Substitutions in a nanobody against an ATP-grasp ligase domain protein

The site posed a problem of mixed chemistry: a binder had to cover aromatic and aliphatic side chains on a strand and a neighbouring helix while accommodating the charged groups beside them. The target was an ATP-dependent carboxylate-amine ligase domain protein (ATP-grasp) from Terriglobia. Every structure and outcome below was a computational prediction, not a laboratory measurement.

Target: MTILCIASYEKGHEFLRESKRQGSTVVLLTSLSLRDKAQWPLESIDEVFYMPDDHHHWDLPQTLNAVSYLARTRDFERIVPLDDFDVEVAAALREHLRVPGMGETTARRCASTCACREWARPRPTTFATSWPCG

Starting nanobody: QVQLVESGGGLVQAGGTLKLSCAASGSISGINDEAWYRQAPGKQRELVASIYFFDLKVYADSVKGRFTISKDNAENTLYLRMNSLKPEDTAVYYCKAYTSLNRKFEDYWGQGTQVTVSS

The two are predicted to dock like this:
Amino acid sequence: MTILCIASYEKGHEFLRESKRQGSTVVLLTSLSLRDKAQWPLESIDEVFYMPDDHHHWDLPQTLNAVSYLARTRDFERIVPLDDFDVEVAAALREHLRVPGMGETTARRCASTCACREWARPRPTTFATSWPCG
Amino acid sequence: QVQLVESGGGLVQAGGTLKLSCAASGSISGINDEAWYRQAPGKQRELVASIYFFDLKVYADSVKGRFTISKDNAENTLYLRMNSLKPEDTAVYYCKAYTSLNRKFEDYWGQGTQVTVSS
């Protein structure tokens, strides 16, 4: 199982360790400003990618583009926020990539806010009606 | 092990154009970003331009609109096209690659190429 972990702040070390212990492939996407400061558990992380950030803030279109690029060669079975600040970004990524963790309600709400009806499918509960259609 | 080799530097008159190349030896995977830095005599090394794995390009204010960073993935070569060169652009130019391989991340630096812009 390949998990994309979203962390704009340095949080979620135990989640990373447990995911690796359970045999997952762990991919971390984190803030560039943390590259020289953070003490990530590198033994538990298979790949690390850094988003250019403004004080831990990521541009959402850039983030969608970055993860879409990574997903061209990787099958992200889960996209998980490691901190409360990352919840909306992770949900947006799950919707954009049609990854498990997005519910039927989310897919229908996305369809009502933009023309994304060809991928509206039953999924676990997520947000959708607050998602801006690009 | 990866080696970066810069080329394309030289002497050029103000207003001129140069294209720098940075060739990578061997296969590089897990590249997060690549960049050009420069260092003028008596000054600290500074970022000129960077390009991210998803093709986002970022430029220092002093070079915006004049310089273009690009990458040829098939040739493993990073480029910097420098137009409208000024004497202030005189420096040693370095390429840099940041990678994450096998749960290890590293900065790789080239040896540098001299750019001299005369009035």
């Amino acid at each position: 199982m390949t998990i994309l972990c979203i962390a704009s702040y340095e949080k979620g070390h135990e989640f990373l360790r447990e995911s690796k212990r359970q045999g997952s492939t762990v991919v971390l996407l984190t803030s560039l400003s943390l590259r020289d400061k953070a003490q990530w558990p590198l033994e538990s992380i298979d790949e690390v990618f850094y988003m250019p950030d403004d004080h831990h803030h990521w541009d959402l279109p850039q983030t969608l583009n970055a993860v879409s690029y990574l997903a061209r060669t990787r099958d992200f079975e889960r996209i998980v926020p490691l901190d409360d600040f990352d919840v909306e970004v992770a949900a947006a990524l799950r919707e954009h990539l049609r990854v498990p963790g997005m519910g039927e309600t989310t897919a229908r709400r996305c369809a009502s806010t933009c023309a994304c009806r060809e991928w509206a499918r039953p999924r676990p509960t997520t947000f959708a009606t607050s998602w801006p259609c690009g | 092990q990866v080696q970066l080799v810069e080329s394309g530097g030289g002497l050029v008159q103000a207003g001129g154009t140069l294209k720098l190349s940075c060739a990578a030896s061997g296969s590089i995977s897990g590249i997060n970003d690549e960049a050009w830095y420069r260092q003028a005599p008596g000054k600290q090394r500074e970022l000129v331009a960077s390009i991210y794995f998803f093709d986002l390009k970022v430029y220092a204010d002093s070079v915006k609109g004049r310089f273009t960073i690009s990458k040829d993935n098939a040739e493993n070569t990073l480029y910097l096209r420098m137009n409208s060169l000024k004497p202030e652009d005189t420096a040693v130019y370095y390429c840099k690659a940041y990678t994450s391989l096998n749960r290890k991340f590293e900065d790789y630096w080239g040896q540098g190429t001299q750019v001299t812009v005369s009035s």

Residues are numbered sequentially along each chain, not by an antibody scheme. Each step altered the running best, initially the starting nanobody.

1. F54N replaced a CDR2 phenylalanine that lay against target M51, P52 and A66. The predicted interface was far worse than that of the running best. No reliable pose emerged, probably because a small polar amide could not cover this nonpolar patch.

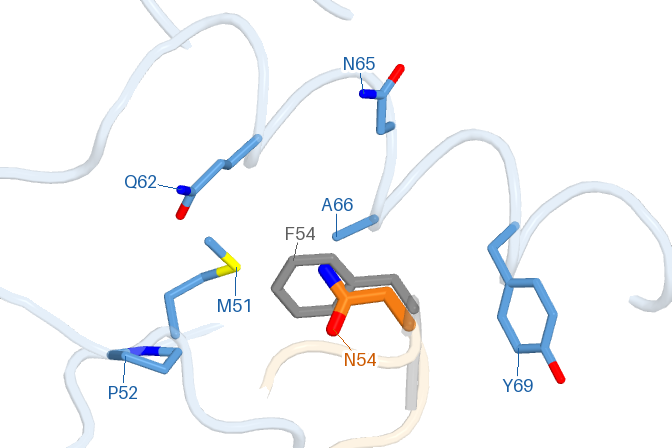
F54N, with the old side chain gray, the new one orange, and target residues including M51, P52 and A66 blue. These views use one predicted model apiece and draw its polar contacts as dashes; the text follows the consensus of the predictions, so the two can differ.

2. F53M and R103A were made together. F53 (CDR2) had contacted target F49, A66, Y69 and L70, while R103 (CDR3) had formed a salt bridge with target D46, touched E43 and lain near the like charge of K20. The variant was predicted to perform far worse. Its placement was uncertain, and the effects of the two substitutions could not be separated.

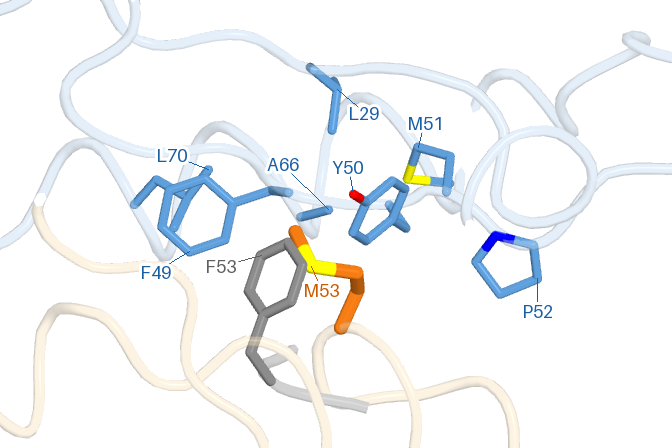
F53M, with target F49, A66 and L70.

3. F105H changed a CDR3 ring resting on target L42. The variant was modelled as about as tight a binder as the running best. Histidine retained that contact and added a hydrogen bond to target Y50, whose benefit may have been offset by the cost of shielding a polar ring from water.

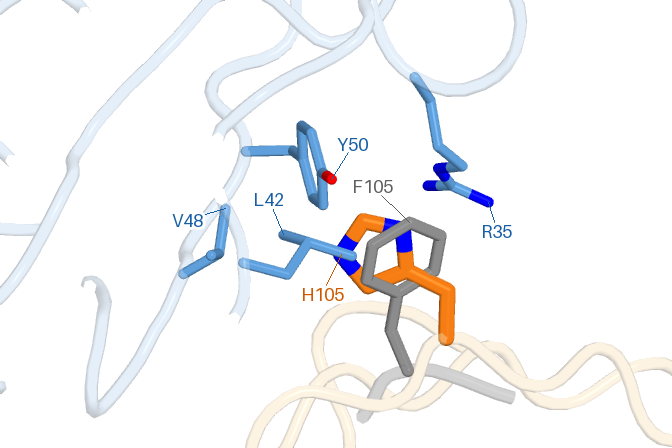
F105H, with target L42 and Y50.

4. F54Y added a hydroxyl to the ring facing target M51, P52 and A66. Affinity was estimated to be far lower, and the complex could not be modelled with confidence. Aromaticity alone was apparently insufficient; the hydroxyl may have lacked room or a partner.

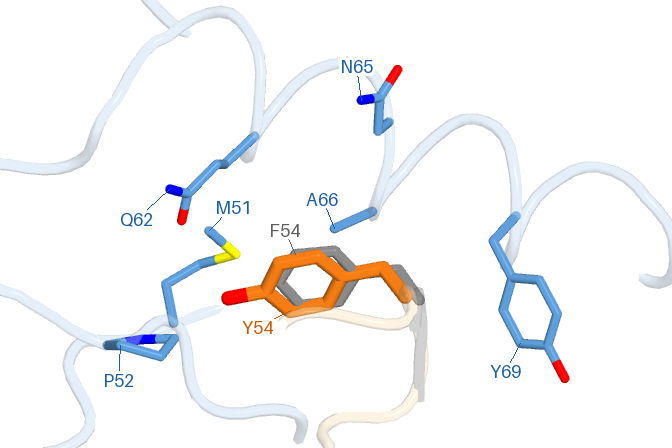
F54Y, with target M51, P52 and A66.

5. F105G removed the side chain that touched target L42. The variant performed far better in prediction and became the running best. G105 made no persistent contact, but the pose shifted: binder F54 reached target N65, binder Y98 left target Y50, and binder K96 and R103 moved away from the like charges of target R35 and K20. Removing a bulky ring may have let the nanobody settle more favorably.

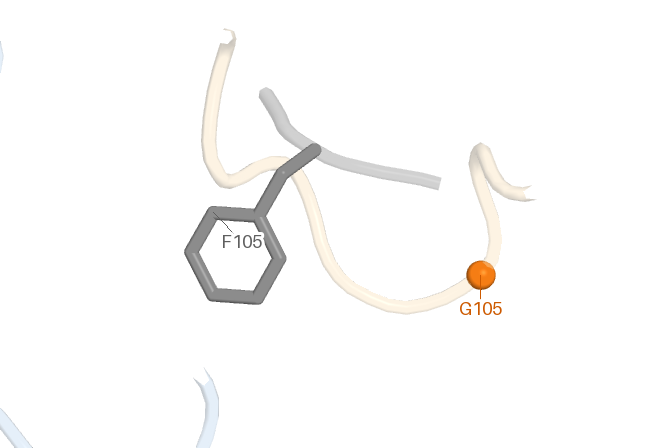
F105G, with the old binder overlaid on the new pose and no target residue near enough to draw.

6. Y98Q replaced a CDR3 tyrosine lying against target R35. The substitution left predicted binding about as it was and was not retained. Glutamine stayed against R35 and hydrogen-bonded to it, while binder S100 and N102 gained hydrogen bonds to the backbone of target V48 and L42. These polar contacts perhaps just compensated for the lost ring.

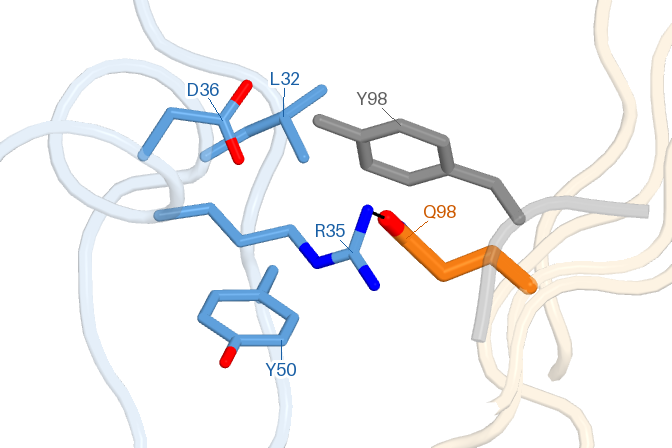
Y98Q, with target L32, R35, D36 and Y50.

7. Y98E placed an acid at the same position beside target R35. The modelled interface was far worse. Glutamate formed a salt bridge with R35, and binder N32 and S100 gained contacts along the target strand, but binder F54 lost target N65 and Y69. The ion pair may not have repaid the cost of desolvating a charge and loosening the helix contacts.

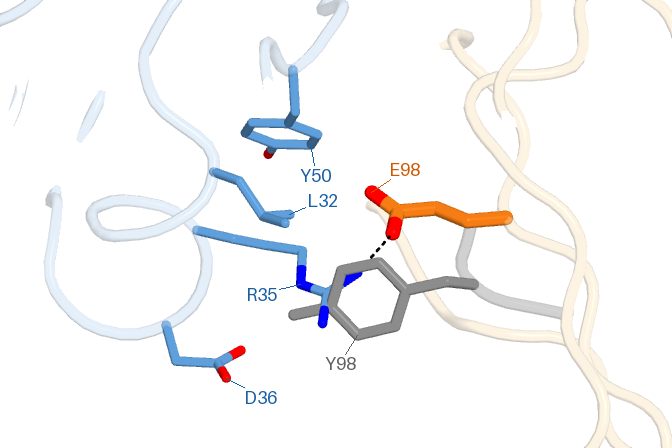
Y98E, with target R35, D36 and Y50.

8. F53M, now alone, replaced the ring contacting target F49, A66, Y69 and L70. The variant was expected to perform far worse. In a shifted pose, methionine kept all of these but A66, and new contacts elsewhere did not make up the difference. A flexible chain probably filled this space less well than a flat ring.

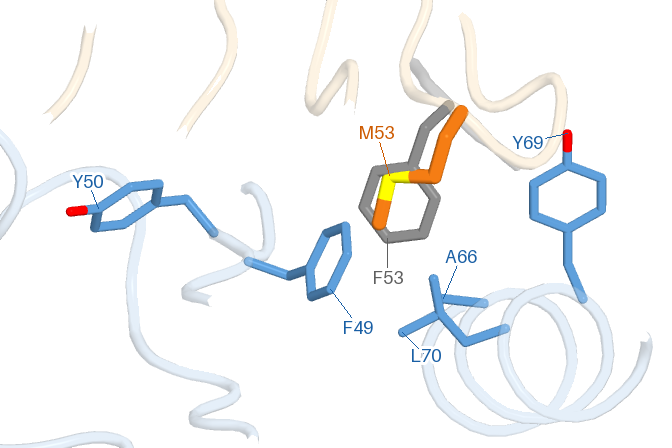
F53M, with target F49, A66, Y69 and L70.

9. T99V and K104V changed two CDR3 residues that had no lasting target contact. The result was a looser predicted binder. Neither valine engaged the target; binder F54 lost target Y69 and binder K96 again approached target R35, although binder L56 and Y98 gained contacts. The effect was presumably indirect and could not be assigned to either substitution.

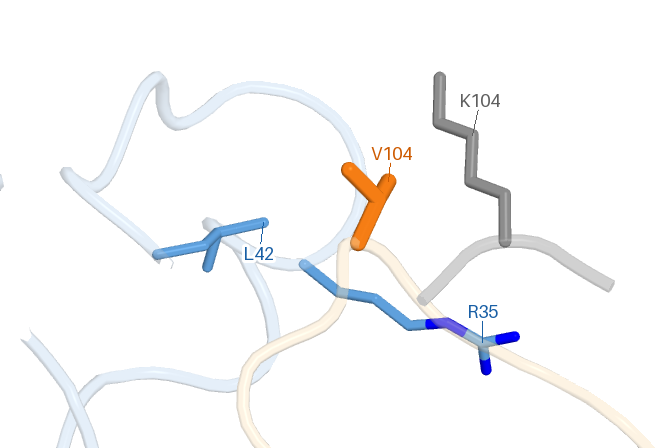
K104V, with target R35 and L42 and the old binder overlaid on the new pose.

10. F53G removed the ring set against target F49, A66, Y69 and L70, and T99N altered a noncontacting CDR3 residue. Estimated affinity was far lower, and no dependable pose was found. Loss of the ring was a plausible cause given step 8, but neither substitution was tested alone.

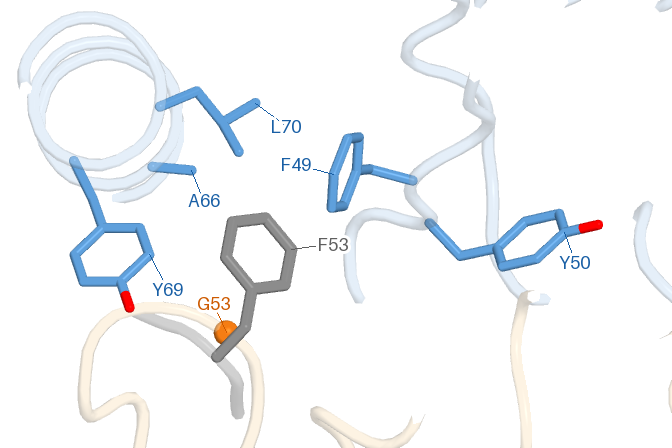
F53G, with target F49, A66, Y69 and L70 and the variant overlaid on the earlier pose.

11. F54L replaced a ring that by then spanned target M51, Q62, N65, A66 and Y69. The variant performed worse in the model. The pose shifted and, despite gains elsewhere, leucine touched only Y69. With steps 1 and 4, this suggested that the patch needed both the breadth and the nonpolar character of phenylalanine.

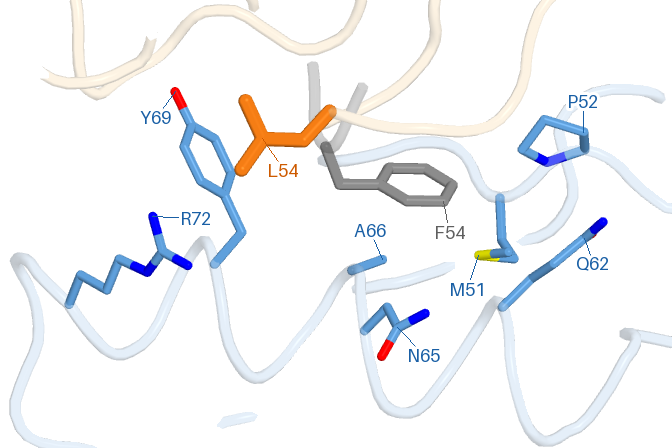
F54L, with target M51, Q62, N65, A66 and Y69.

12. L101V shortened a CDR3 residue that only grazed target V48. Predicted binding was essentially unchanged, and leucine was kept. Valine made no regular contact, suggesting that this side chain contributed little.

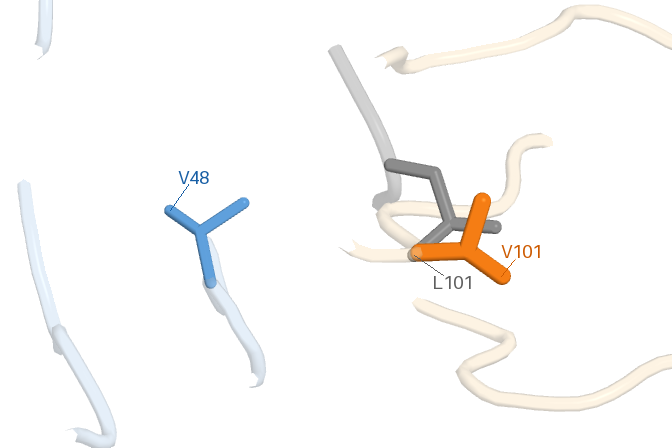
L101V, with target V48.

13. S100F replaced a CDR3 serine that touched target Y50 and hydrogen-bonded to the backbone of target V48. The computed interface was worse. The ring met target L42, E47 and V48 in a shifted pose, and binder N32 moved its hydrogen bond from the backbone of Y50 to that of V48. The added packing may not have offset serine's lost hydrogen bond and the return of binder K96 toward target R35.

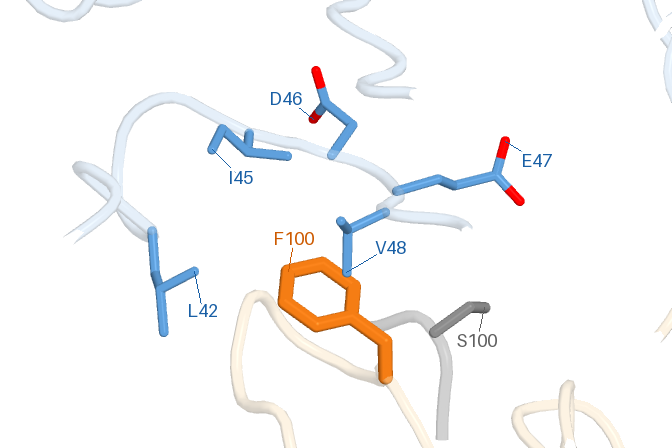
S100F, with target L42, E47 and V48 and the old binder overlaid on the new pose.

14. N32V and Y98N were combined. N32 (CDR1) had touched target Y50 and hydrogen-bonded to its backbone, and binder Y98 had rested on target R35. The variant was predicted to perform far worse and had no well-defined pose. Valine's side chain cannot hydrogen-bond and asparagine offers little packing surface, so either loss could have contributed.

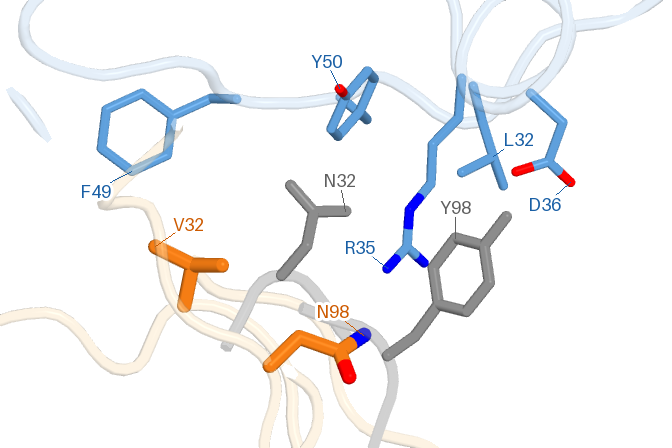
N32V and Y98N, with target R35, F49 and Y50.

15. T99D introduced a charge at a CDR3 position without stable target contact. The variant was modelled as a looser binder. Aspartate also found no partner; binder L101 reached target E47, while binder F54 lost target Y69. Contacts at position 99 did not explain the decline.

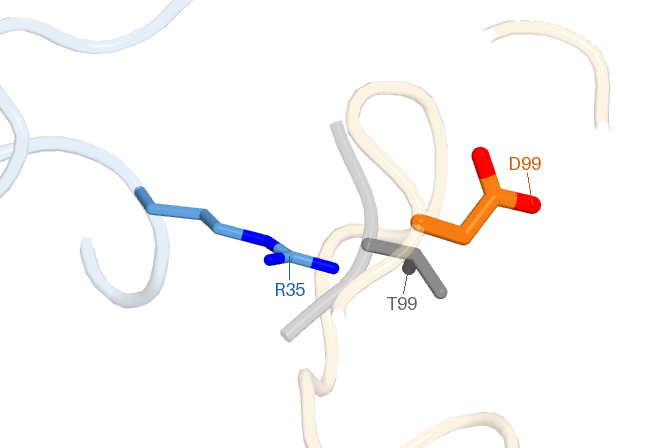
T99D, with target R35.

16. Y98F removed the hydroxyl from the ring against target R35. Affinity was estimated to be higher, and the variant became the running best, carrying F105G and Y98F. Phenylalanine contacted both R35 and target Y50, although binder K96 again neared R35. A nonpolar ring probably fitted between them at a lower desolvation cost than the polar residues tried.

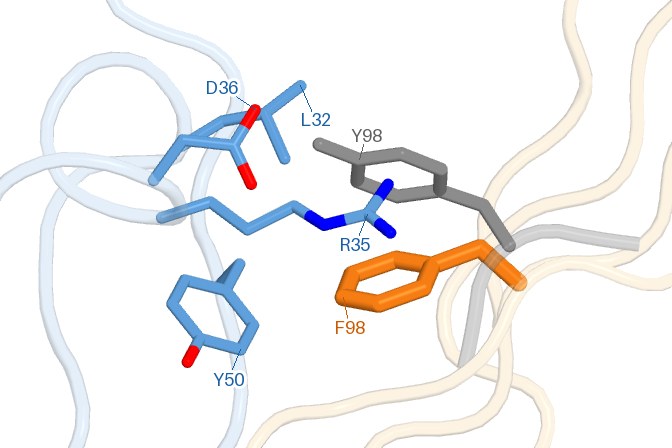
Y98F, with target R35 and Y50.

17. N32Q lengthened the CDR1 amide that touched target Y50 and bonded to its backbone. The variant performed worse in prediction. Glutamine instead bonded to the backbone of target V48 and touched F49, while binder S100 lost target Y50. The longer side chain probably matched the strand less well.

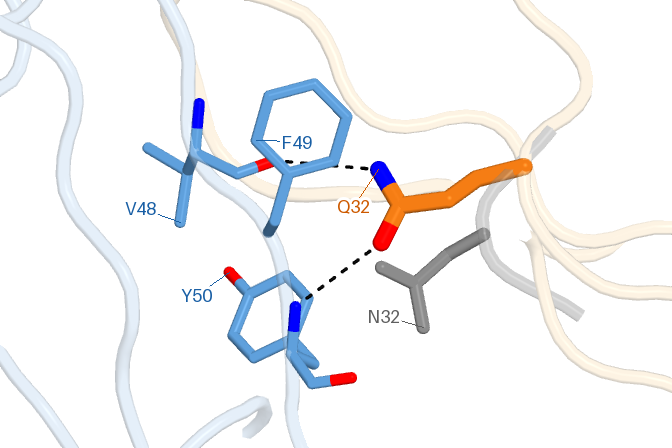
N32Q, with target V48, F49 and Y50.

18. Y52L and S100F were made together. Binder Y52 (CDR2) had lain on target L32 and P52, and binder S100 had touched target Y50 and bonded to the V48 backbone. The pair strengthened predicted binding and was retained. In a shifted pose, leucine kept both contacts and F100 spread over target L42, I45, D46, E47 and V48. Binder D33 regained a salt bridge with target R35, binder N32 switched to the V48 backbone, and binder F53 gained target L29 but lost Y69. Since S100F had been unfavorable in step 13, its effect probably depended on Y52L, the intervening Y98F, or both.

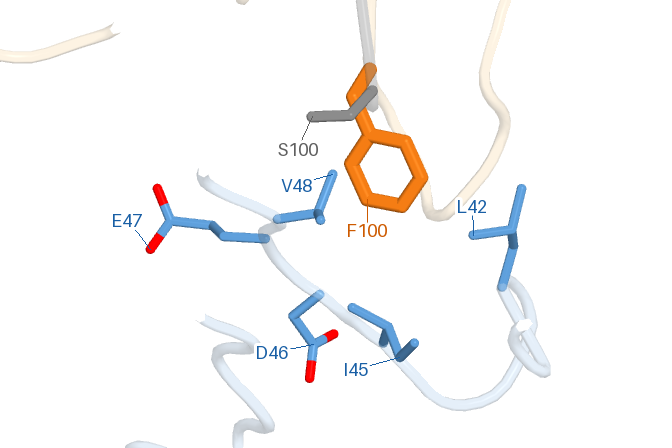
S100F, with target L42, I45, D46, E47 and V48 and the old binder overlaid on the new pose.

The best design overall carried Y52L, Y98F, S100F and F105G. Its interface was predicted with confidence and ranked far above that of the starting nanobody.

Final nanobody: QVQLVESGGGLVQAGGTLKLSCAASGSISGINDEAWYRQAPGKQRELVASILFFDLKVYADSVKGRFTISKDNAENTLYLRMNSLKPEDTAVYYCKAFTFLNRKGEDYWGQGTQVTVSS

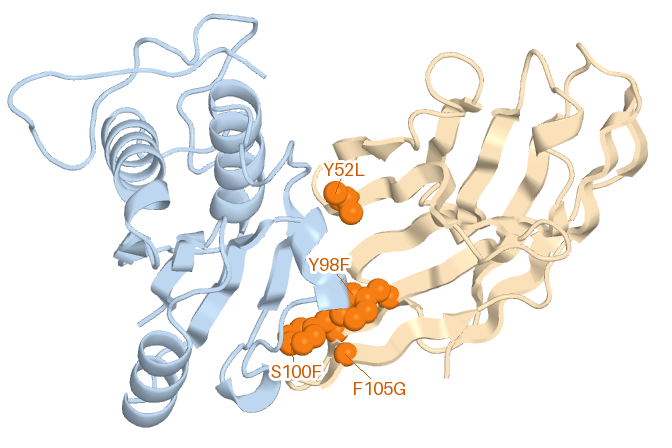
The final complex, with the target pale blue, the binder pale orange and the substituted side chains as orange spheres.

Overall, the predictions favored a nonpolar core with polar contacts at its edges. Binder positions 53 and 54 preferred phenylalanine, the first against target L29, F49 to M51, A66 and L70, and the second against the helix at N65, A66 and Y69. Phenylalanine also suited position 98, beside target Y50, and position 105 did best with glycine. Leucine at 52 and phenylalanine at 100 were supported only as a pair in the F98 background. At the edges, the short amide of binder N32 bonded to the target strand's backbone, and binder D33 and R103 paired with target R35 and D46, although neither salt bridge was tested in isolation. The predictions argued against smaller or more polar residues at 53 and 54, glutamine at 32, and acids at 98 or 99, even where an acid formed a salt bridge.